# Nanobody changes against a Desulfofundulus thioredoxin-like protein

The binder, a nanobody, covers a patch of loops and neighbouring strand and helix residues on its target, a thioredoxin-like fold domain-containing protein from Desulfofundulus. All structures and outcomes here are computed predictions, not laboratory measurements.

Target: MGKRVNILIFGTTPPCQKCLQAEKEARQAAARFPPGEVAVEKQDALSETGQKYGIVITPAVVMNGRVVSAGRLLKEPELVELIRKEMGD

Starting binder: QVQLQESGGGLVEAGGSLRLSCLGSGLNFGRYTWGWFRQAPGKEREFVASISPSGGRTNYADSVKGRFTISRDNAKNTVYLQMSSLKPEDTAVYYCAGIDNSDRIVWGQGTQVTVSS

The two are predicted to dock like this:
């Protein structure tokens, strides 16, 4: 069993179209894993947390504190692979 | 094409007040959240405050809660930061930030605020 994965989706408020899709893809990817193993949270890019991770373009994805995408939409299959890698495969 | 211009900075004594303004051009101003950030010499830029499109939701860094008020006038494409009870620790370059039509964060050039003890 690998470690729990926390995904932050940075976007606009209200969410832009790509931000909505990025959240959807991440939640779909998370749903491929047992409950409680993958968490997805939305964050505003113009926030304290956004500054912490140096977010400059939306959507952006941060997985367990590491920026894995900025300005590029990650689709569900790629996100599933990133989650598996983070869990320690 | 997208430009933000801050104004209203200056030198003020501790306990004093300043009002910063940020005028946006070429932005979808009324659509998105706007924010204020600051950077003190030798420090990382930090979040100060943000305001929702309608103005109904605001967020503040703990260090400025109760002293700073963010507001916006969408008809004038302007966001404001009312600063009161200023402390020397508030000395910084203040930047406003918004979101452009390409979903990038856009920053102004900054306005200096200096609070003397």
């Amino acid at each position: 069993m690998g470690k729990r994965v926390n995904i932050l989706i940075f976007g606009t408020t209200p969410p832009c179209q790509k931000c909505l899709q990025a959240e959807k893809e991440a939640r779909q990817a998370a749903a491929r894993f047992p409950p409680g193993e993958v968490a997805v949270e939305k964050q505003d890019a113009l926030s304290e947390t956004g500054q912490k991770y140096g977010i400059v373009i939306t959507p952006a994805v941060v997985m367990n504190g590491r920026v894995v995408s900025a300005g590029r939409l990650l689709k569900e299959p790629e996100l599933v692979e990133l989650i598996r890698k983070e869990m320690g495969d | 094409q997208v430009q933000l211009q801050e104004s209203g900075g200056g030198l003020v004594e501790a306990g004093g007040s300043l009002r910063l303004s940020c005028l946006g051009s070429g932005l979808n101003f009324g659509r998105y959240t706007w924010g204020w950030f600051r950077q003190a010499p030798g420090k990382e830029r930090e979040f100060v405050a943000s305001i929702s499109p309608s103005g109904g939701r605001t967020n503040y860094a703990d260090s400025v809660k109760g002293r700073f008020t963010i507001s916006r006038d969408n008809a004038k494409n302007t966001v404001y930061l009312q600063m009161s009870s200023l402390k020397p620790e508030d000395t910084a370059v203040y930047y406003c930030a918004g979101i452009d039509n390409s979903d990038r964060i856009v920053w102004g050039q900054g306005t200096q605020v200096t609070v003397s003890s």

Numbering is sequential along each chain, with no antibody scheme. Initially, binder Thr33, Phe37, Ile99 and Ile105 gather around target Leu46, while the binder's CDR3 loop forms backbone hydrogen bonds with target Val56 and Thr58. Each candidate changes the current lead, beginning with this design.

1. Binder Tyr32, in CDR1, rests against target Thr12. Is Tyr32Glu expected to increase affinity? Prediction: No, a decrease is expected, and the lead stays. No reliable pose emerges; a negative charge may suit this spot poorly.

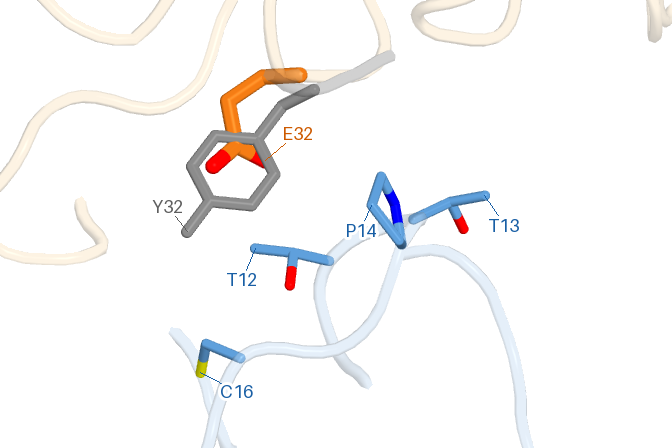
Tyr32Glu (old side chain gray, new orange) beside target Thr12, Thr13, Pro14 and Cys16 (blue). Dashes in these pictures mark polar contacts in a single prediction; some don't hold up in repeat predictions, and the text doesn't count them.

2. In CDR1, binder Arg31 grazes target Thr13 and Pro14, and binder Gly35 grazes target Leu46. Is Arg31His with Gly35Leu a downgrade? Prediction: Yes, a large one, so both are dropped. The binder cannot be placed with confidence. Leucine may crowd target Leu46, though neither change is tested alone.

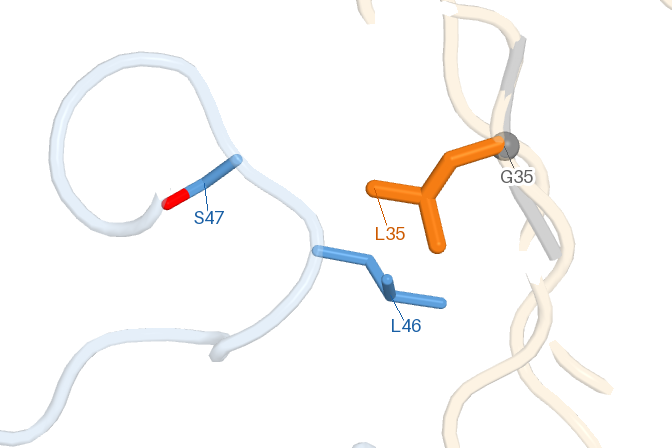
Gly35Leu, overlaid on the lead's pose, with target Leu46 and Ser47.

3. Tyr32Trp enlarges the binder ring that meets target Thr12. Where does it land relative to the current lead? Prediction: On par, and tyrosine stays. Tryptophan finds no lasting contact and the pose shifts. Binder Phe47 and Ser50 gain contacts with target Leu46, perhaps offsetting losses that include binder Thr33's backbone-to-backbone bond with target Thr13.

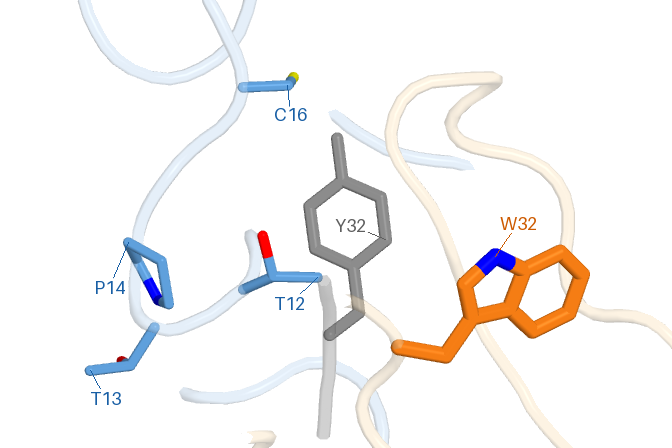
Tyr32Trp with target Thr12, Thr13, Pro14 and Cys16.

4. Tyr32Phe removes that ring's hydroxyl, while Gly98Leu enlarges a CDR3 residue that brushes target Leu46. Is binding better or worse? Prediction: Much worse, and neither is kept. With no dependable pose, contacts cannot show which change is responsible.

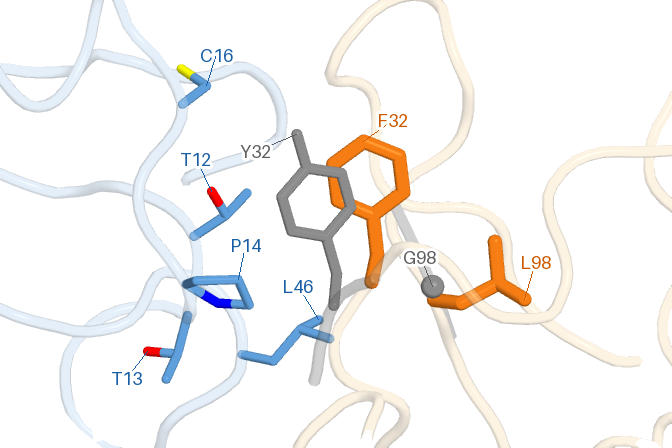
Tyr32Phe and Gly98Leu with target Thr12, Pro14 and Leu46.

5. Binder Asn28, in CDR1, has no consistent target contact. Should Asn28Thr raise affinity? Prediction: No, essentially no change is expected, and the lead stands. Threonine also stays off the target, which probably explains the tie.

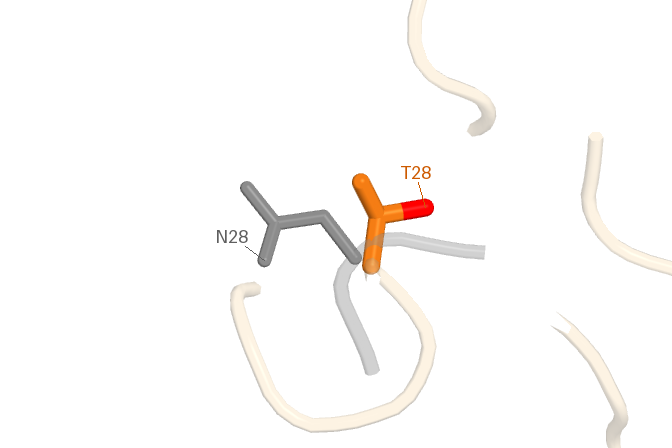
Asn28Thr, with no target residue near enough to draw.

6. Binder Tyr32 touches target Thr12, and Ile99 in CDR3 touches target Thr12 and Leu46. Should Tyr32Arg with Ile99Tyr count as a downgrade? Prediction: No, it is a large upgrade and becomes the lead. Both residues retain those contacts. Arg32 adds a hydrogen bond to the backbone of target Pro14, while Tyr99 bonds to target Asp44 and the backbones of target Gly11, Ala45 and Leu46. Tyrosine plausibly suits a site that mixes greasy surface with polar groups, but this candidate cannot divide the credit.

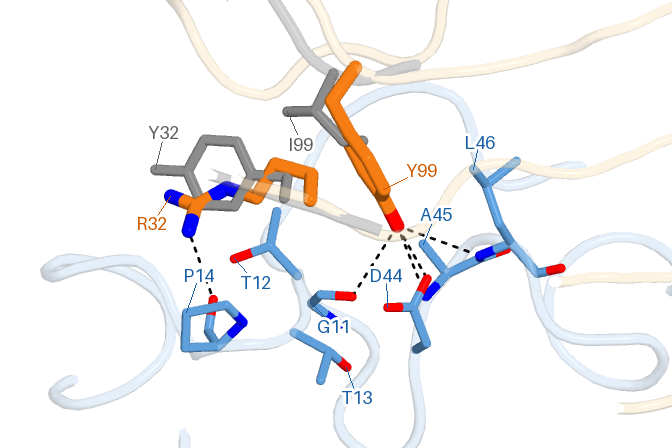
Ile99Tyr and Tyr32Arg with target Gly11, Thr12, Pro14, Asp44, Ala45 and Leu46.

7. Binder Arg32 engages target Thr12 and Pro14, while Arg104 in CDR3 skims target Val56. Where does Arg32Ala with Arg104Ser land? Prediction: Below the current lead, so both arginines stay. Ala32 only grazes target Thr13 and Pro14, and Ser104 grazes target Val56 and Ile57. Losing Arg32's reach is a likely cause, though reduced positive charge could also matter.

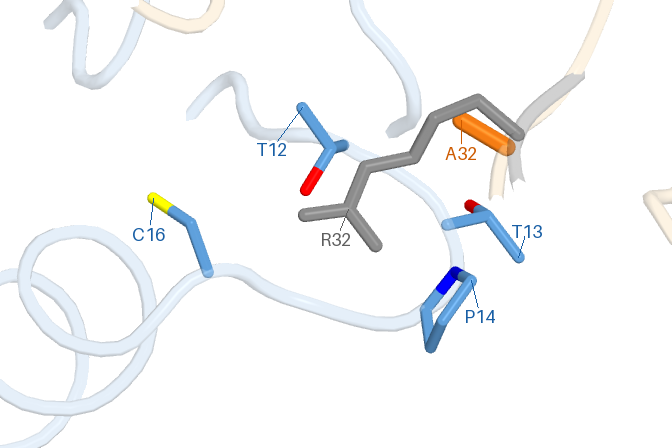
Arg32Ala with target Thr12, Thr13, Pro14 and Cys16.

8. Binder Gly35 and Ala97, the latter in CDR3, scarcely reach target Leu46. With Gly35Glu and Ala97Phe, does the nanobody bind better or worse than the current lead? Prediction: Far worse, and the pair is discarded. No trustworthy pose results. Extra bulk, or a charge beside that hydrophobic leucine, may be responsible.

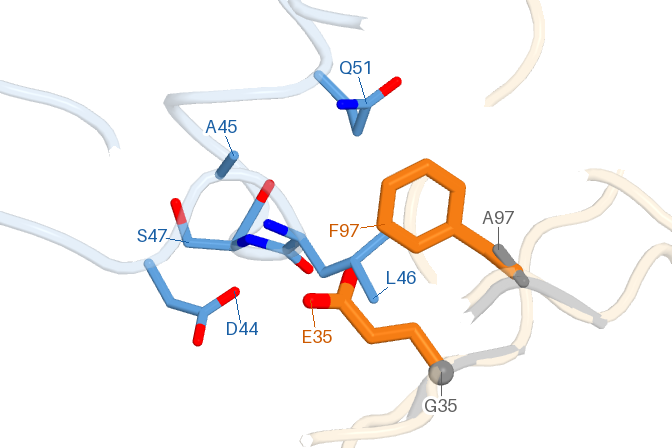
Gly35Glu and Ala97Phe, overlaid on the lead's pose, with target Asp44, Leu46 and Gln51.

9. Binder Tyr99 lies against target Thr12 and Leu46, hydrogen bonding to target Asp44 and nearby backbone. Is Tyr99Leu expected to increase affinity? Prediction: No, a large decrease is expected, and tyrosine stays. The pose becomes uncertain. Leucine is hydrophobic but lacks the ring and hydroxyl, suggesting that greasiness alone is insufficient here.

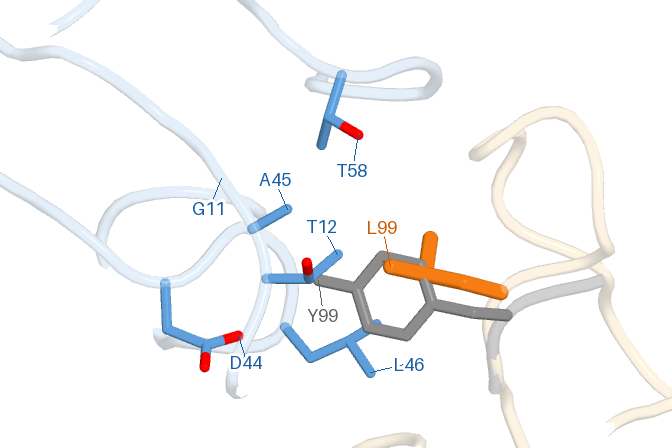
Tyr99Leu with target Gly11, Thr12, Asp44, Ala45 and Leu46.

10. Binder Thr33, in CDR1, hydrogen bonds to target Asp44 and touches target Leu46, which binder Gly35 just reaches. Is Thr33His with Gly35Trp a downgrade? Prediction: Yes, a severe one, and the lead holds. No convincing pose is found. Leucine, glutamate and tryptophan at position 35 all accompany steep losses, suggesting limited room, although each comes with another change.

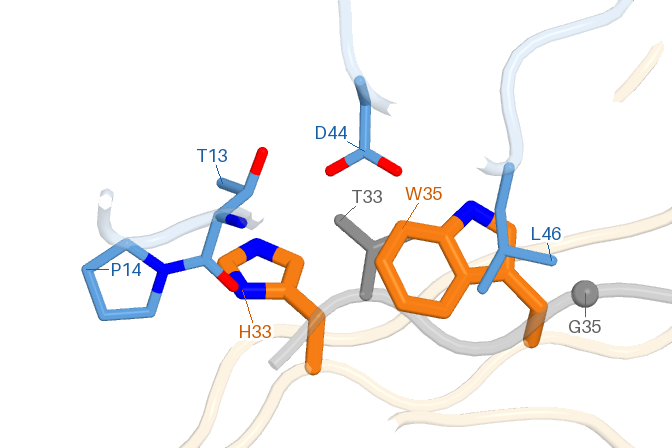
Thr33His and Gly35Trp with target Thr13, Pro14, Asp44 and Leu46.

11. Binder Ile105, in CDR3, contacts target Ala45, Leu46 and Val56, pairing backbones with the last. Where does Ile105Val land? Prediction: Above the current lead, which it replaces. Valine keeps all of this except the contact with target Ala45, which binder Tyr99 now presses against. The shorter side chain may let the tyrosine settle more closely.

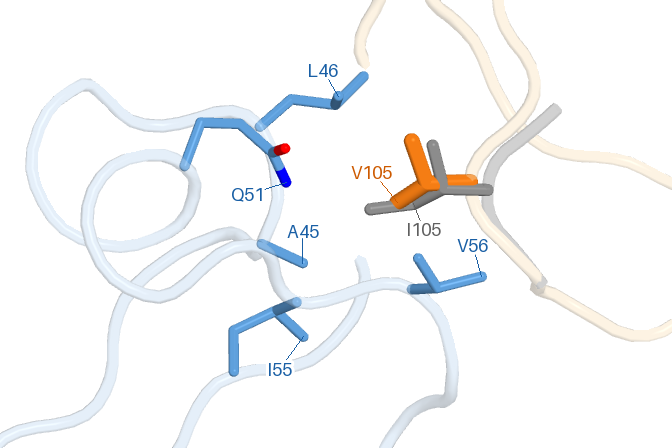
Ile105Val with target Ala45, Leu46 and Val56.

12. In CDR3, Gly98 brushes target Leu46, while Asp103 touches target Thr12 and bonds through its backbone to target Thr58. Is binding better or worse with Gly98Phe and Asp103His? Prediction: Neither; it looks about equal, and the lead is unchanged. His103 adds contact with target Cys16 and backbone pairing with target Thr58, without evident net benefit. Phe98 hardly meets the target, and its tolerance argues against bulk alone explaining candidate 4.

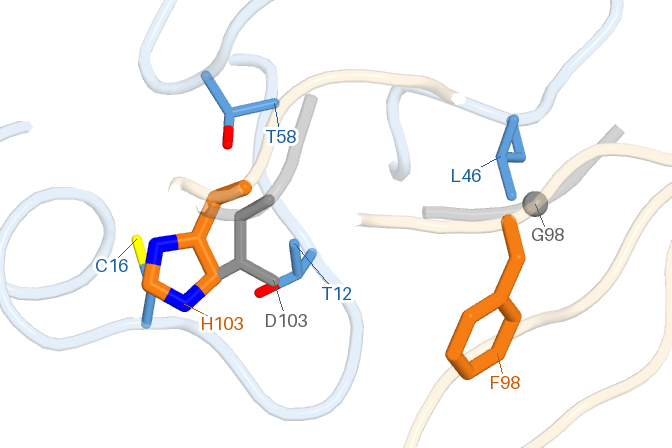
Asp103His and Gly98Phe with target Thr12, Cys16, Leu46 and Thr58.

13. Binder Arg32 meets target Thr12 and Pro14, and binder Val105 meets target Leu46 and Val56. Should Arg32Lys with Val105Thr increase affinity? Prediction: No, a decrease is expected, so neither is adopted. Both keep their contacts and add hydrogen bonds, to target Thr12 and Val56 respectively, but binder Tyr99 loses its bond to target Gly11. Placing threonine's hydroxyl among hydrophobic side chains may cost more than the new bonds repay.

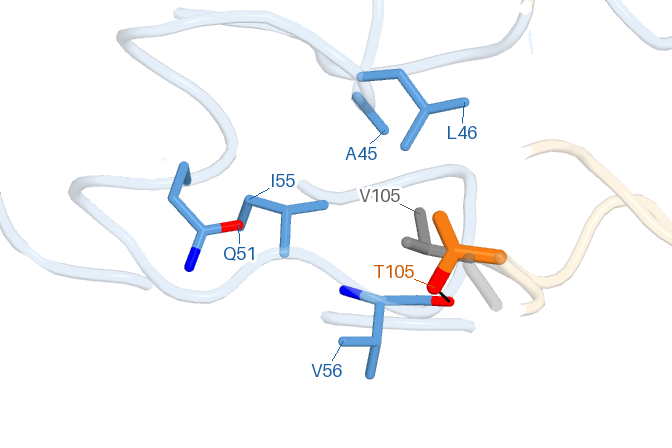
Val105Thr with target Ala45, Leu46 and Val56.

14. Binder Trp34, in CDR1, grazes target Leu46, and Ser50 in CDR2 makes no stable contact. Is Trp34Val with Ser50Met a downgrade? Prediction: No, an upgrade, and both carry forward. Val34 remains marginal, while Met50 rests on target Ser47. Binder Pro53 gains contact with target Thr13, and binder Arg32 loses its bond to target Pro14. Methionine's reach may help, though its effect is not isolated.

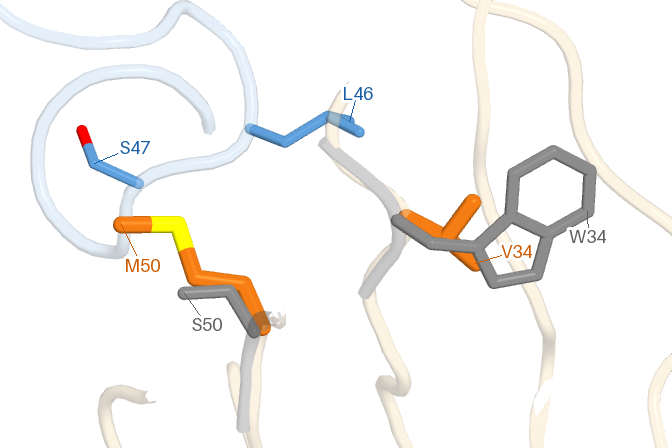
Ser50Met and Trp34Val with target Leu46 and Ser47.

15. Binder Thr33 sits against target Asp44 and Leu46, hydrogen bonding to the former. Where does Thr33Ser land? Prediction: Level with the current lead, which stays. Serine keeps the bond but loses the packing. Binder Met50 now reaches both target residues, possibly compensating.

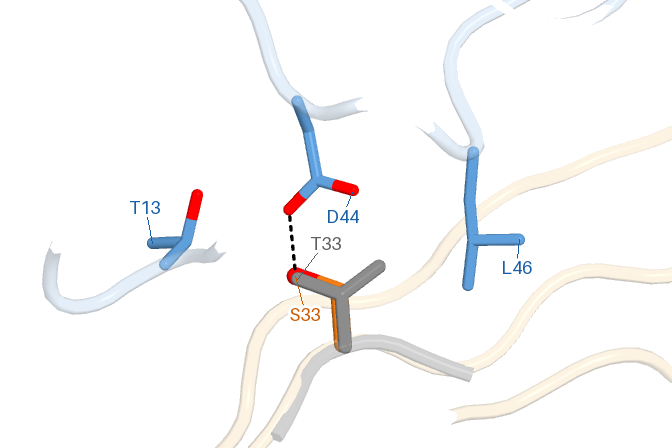
Thr33Ser with target Thr13, Asp44 and Leu46.

16. Binder Gly98 skims target Leu46, while binder Tyr99 bonds to target Gly11, Asp44, Ala45 and Leu46. With Gly98Ala and Tyr99Phe, does the binder hold the target more or less tightly than the current lead does? Prediction: Much less tightly, and both changes are rejected. Ala98 stays peripheral. Phe99 makes broad contact, extending to target Val56, Ile57 and Thr58, but forms no hydrogen bonds to the target, and binder Thr33 loses its bond to target Asp44. Together with Tyr99Leu, this suggests that the hydroxyl matters.

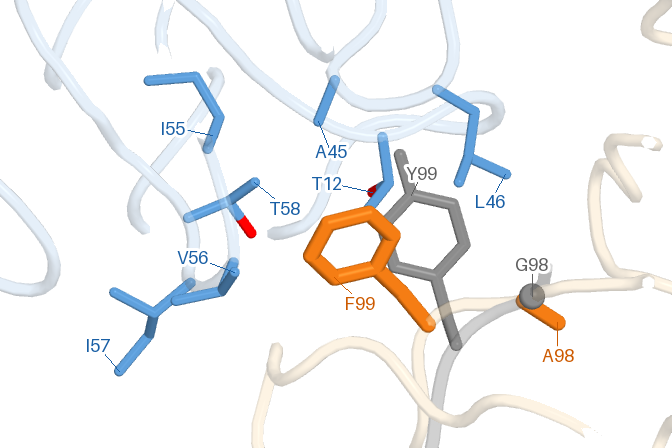
Tyr99Phe and Gly98Ala with target Thr12, Ala45, Leu46, Val56, Ile57 and Thr58.

The best design is candidate 14, carrying Tyr32Arg, Trp34Val, Ser50Met, Ile99Tyr and Ile105Val. It is predicted to bind far better than the start, with a confidently modelled interface.

Final binder: QVQLQESGGGLVEAGGSLRLSCLGSGLNFGRRTVGWFRQAPGKEREFVAMISPSGGRTNYADSVKGRFTISRDNAKNTVYLQMSSLKPEDTAVYYCAGYDNSDRVVWGQGTQVTVSS

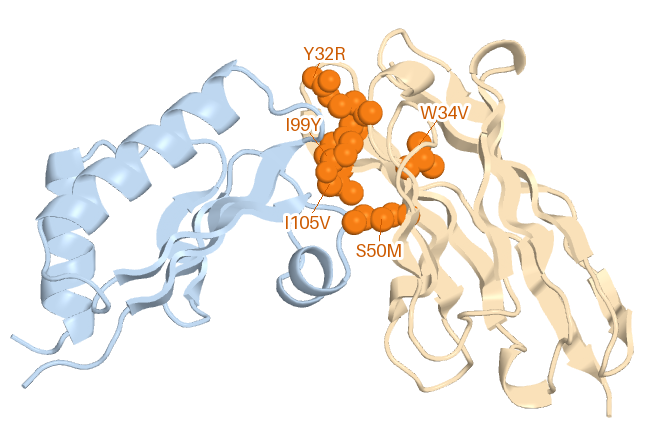
The final complex, with the target pale blue, the binder pale orange and changed side chains as orange spheres.

Above all, the predictions favor tyrosine at binder position 99, lying against target Thr12 and Leu46 while hydrogen bonding to target Asp44 and nearby backbone. At 105 they favor compact, hydrophobic valine, pairing backbones with target Val56. At 33, either threonine or serine supplies a bond to target Asp44. Binder Arg32 and Met50 are also favored, though each arrives with a partner change. Framework Phe37, Phe47 and Trp107, never varied, cover target Leu46, Ser47, Glu48 and Gln51.

The predictions disfavor leucine or phenylalanine at binder position 99 and glutamate at 32. On the evidence of paired changes only, they also discourage enlarging binder Gly35 or making position 105 polar.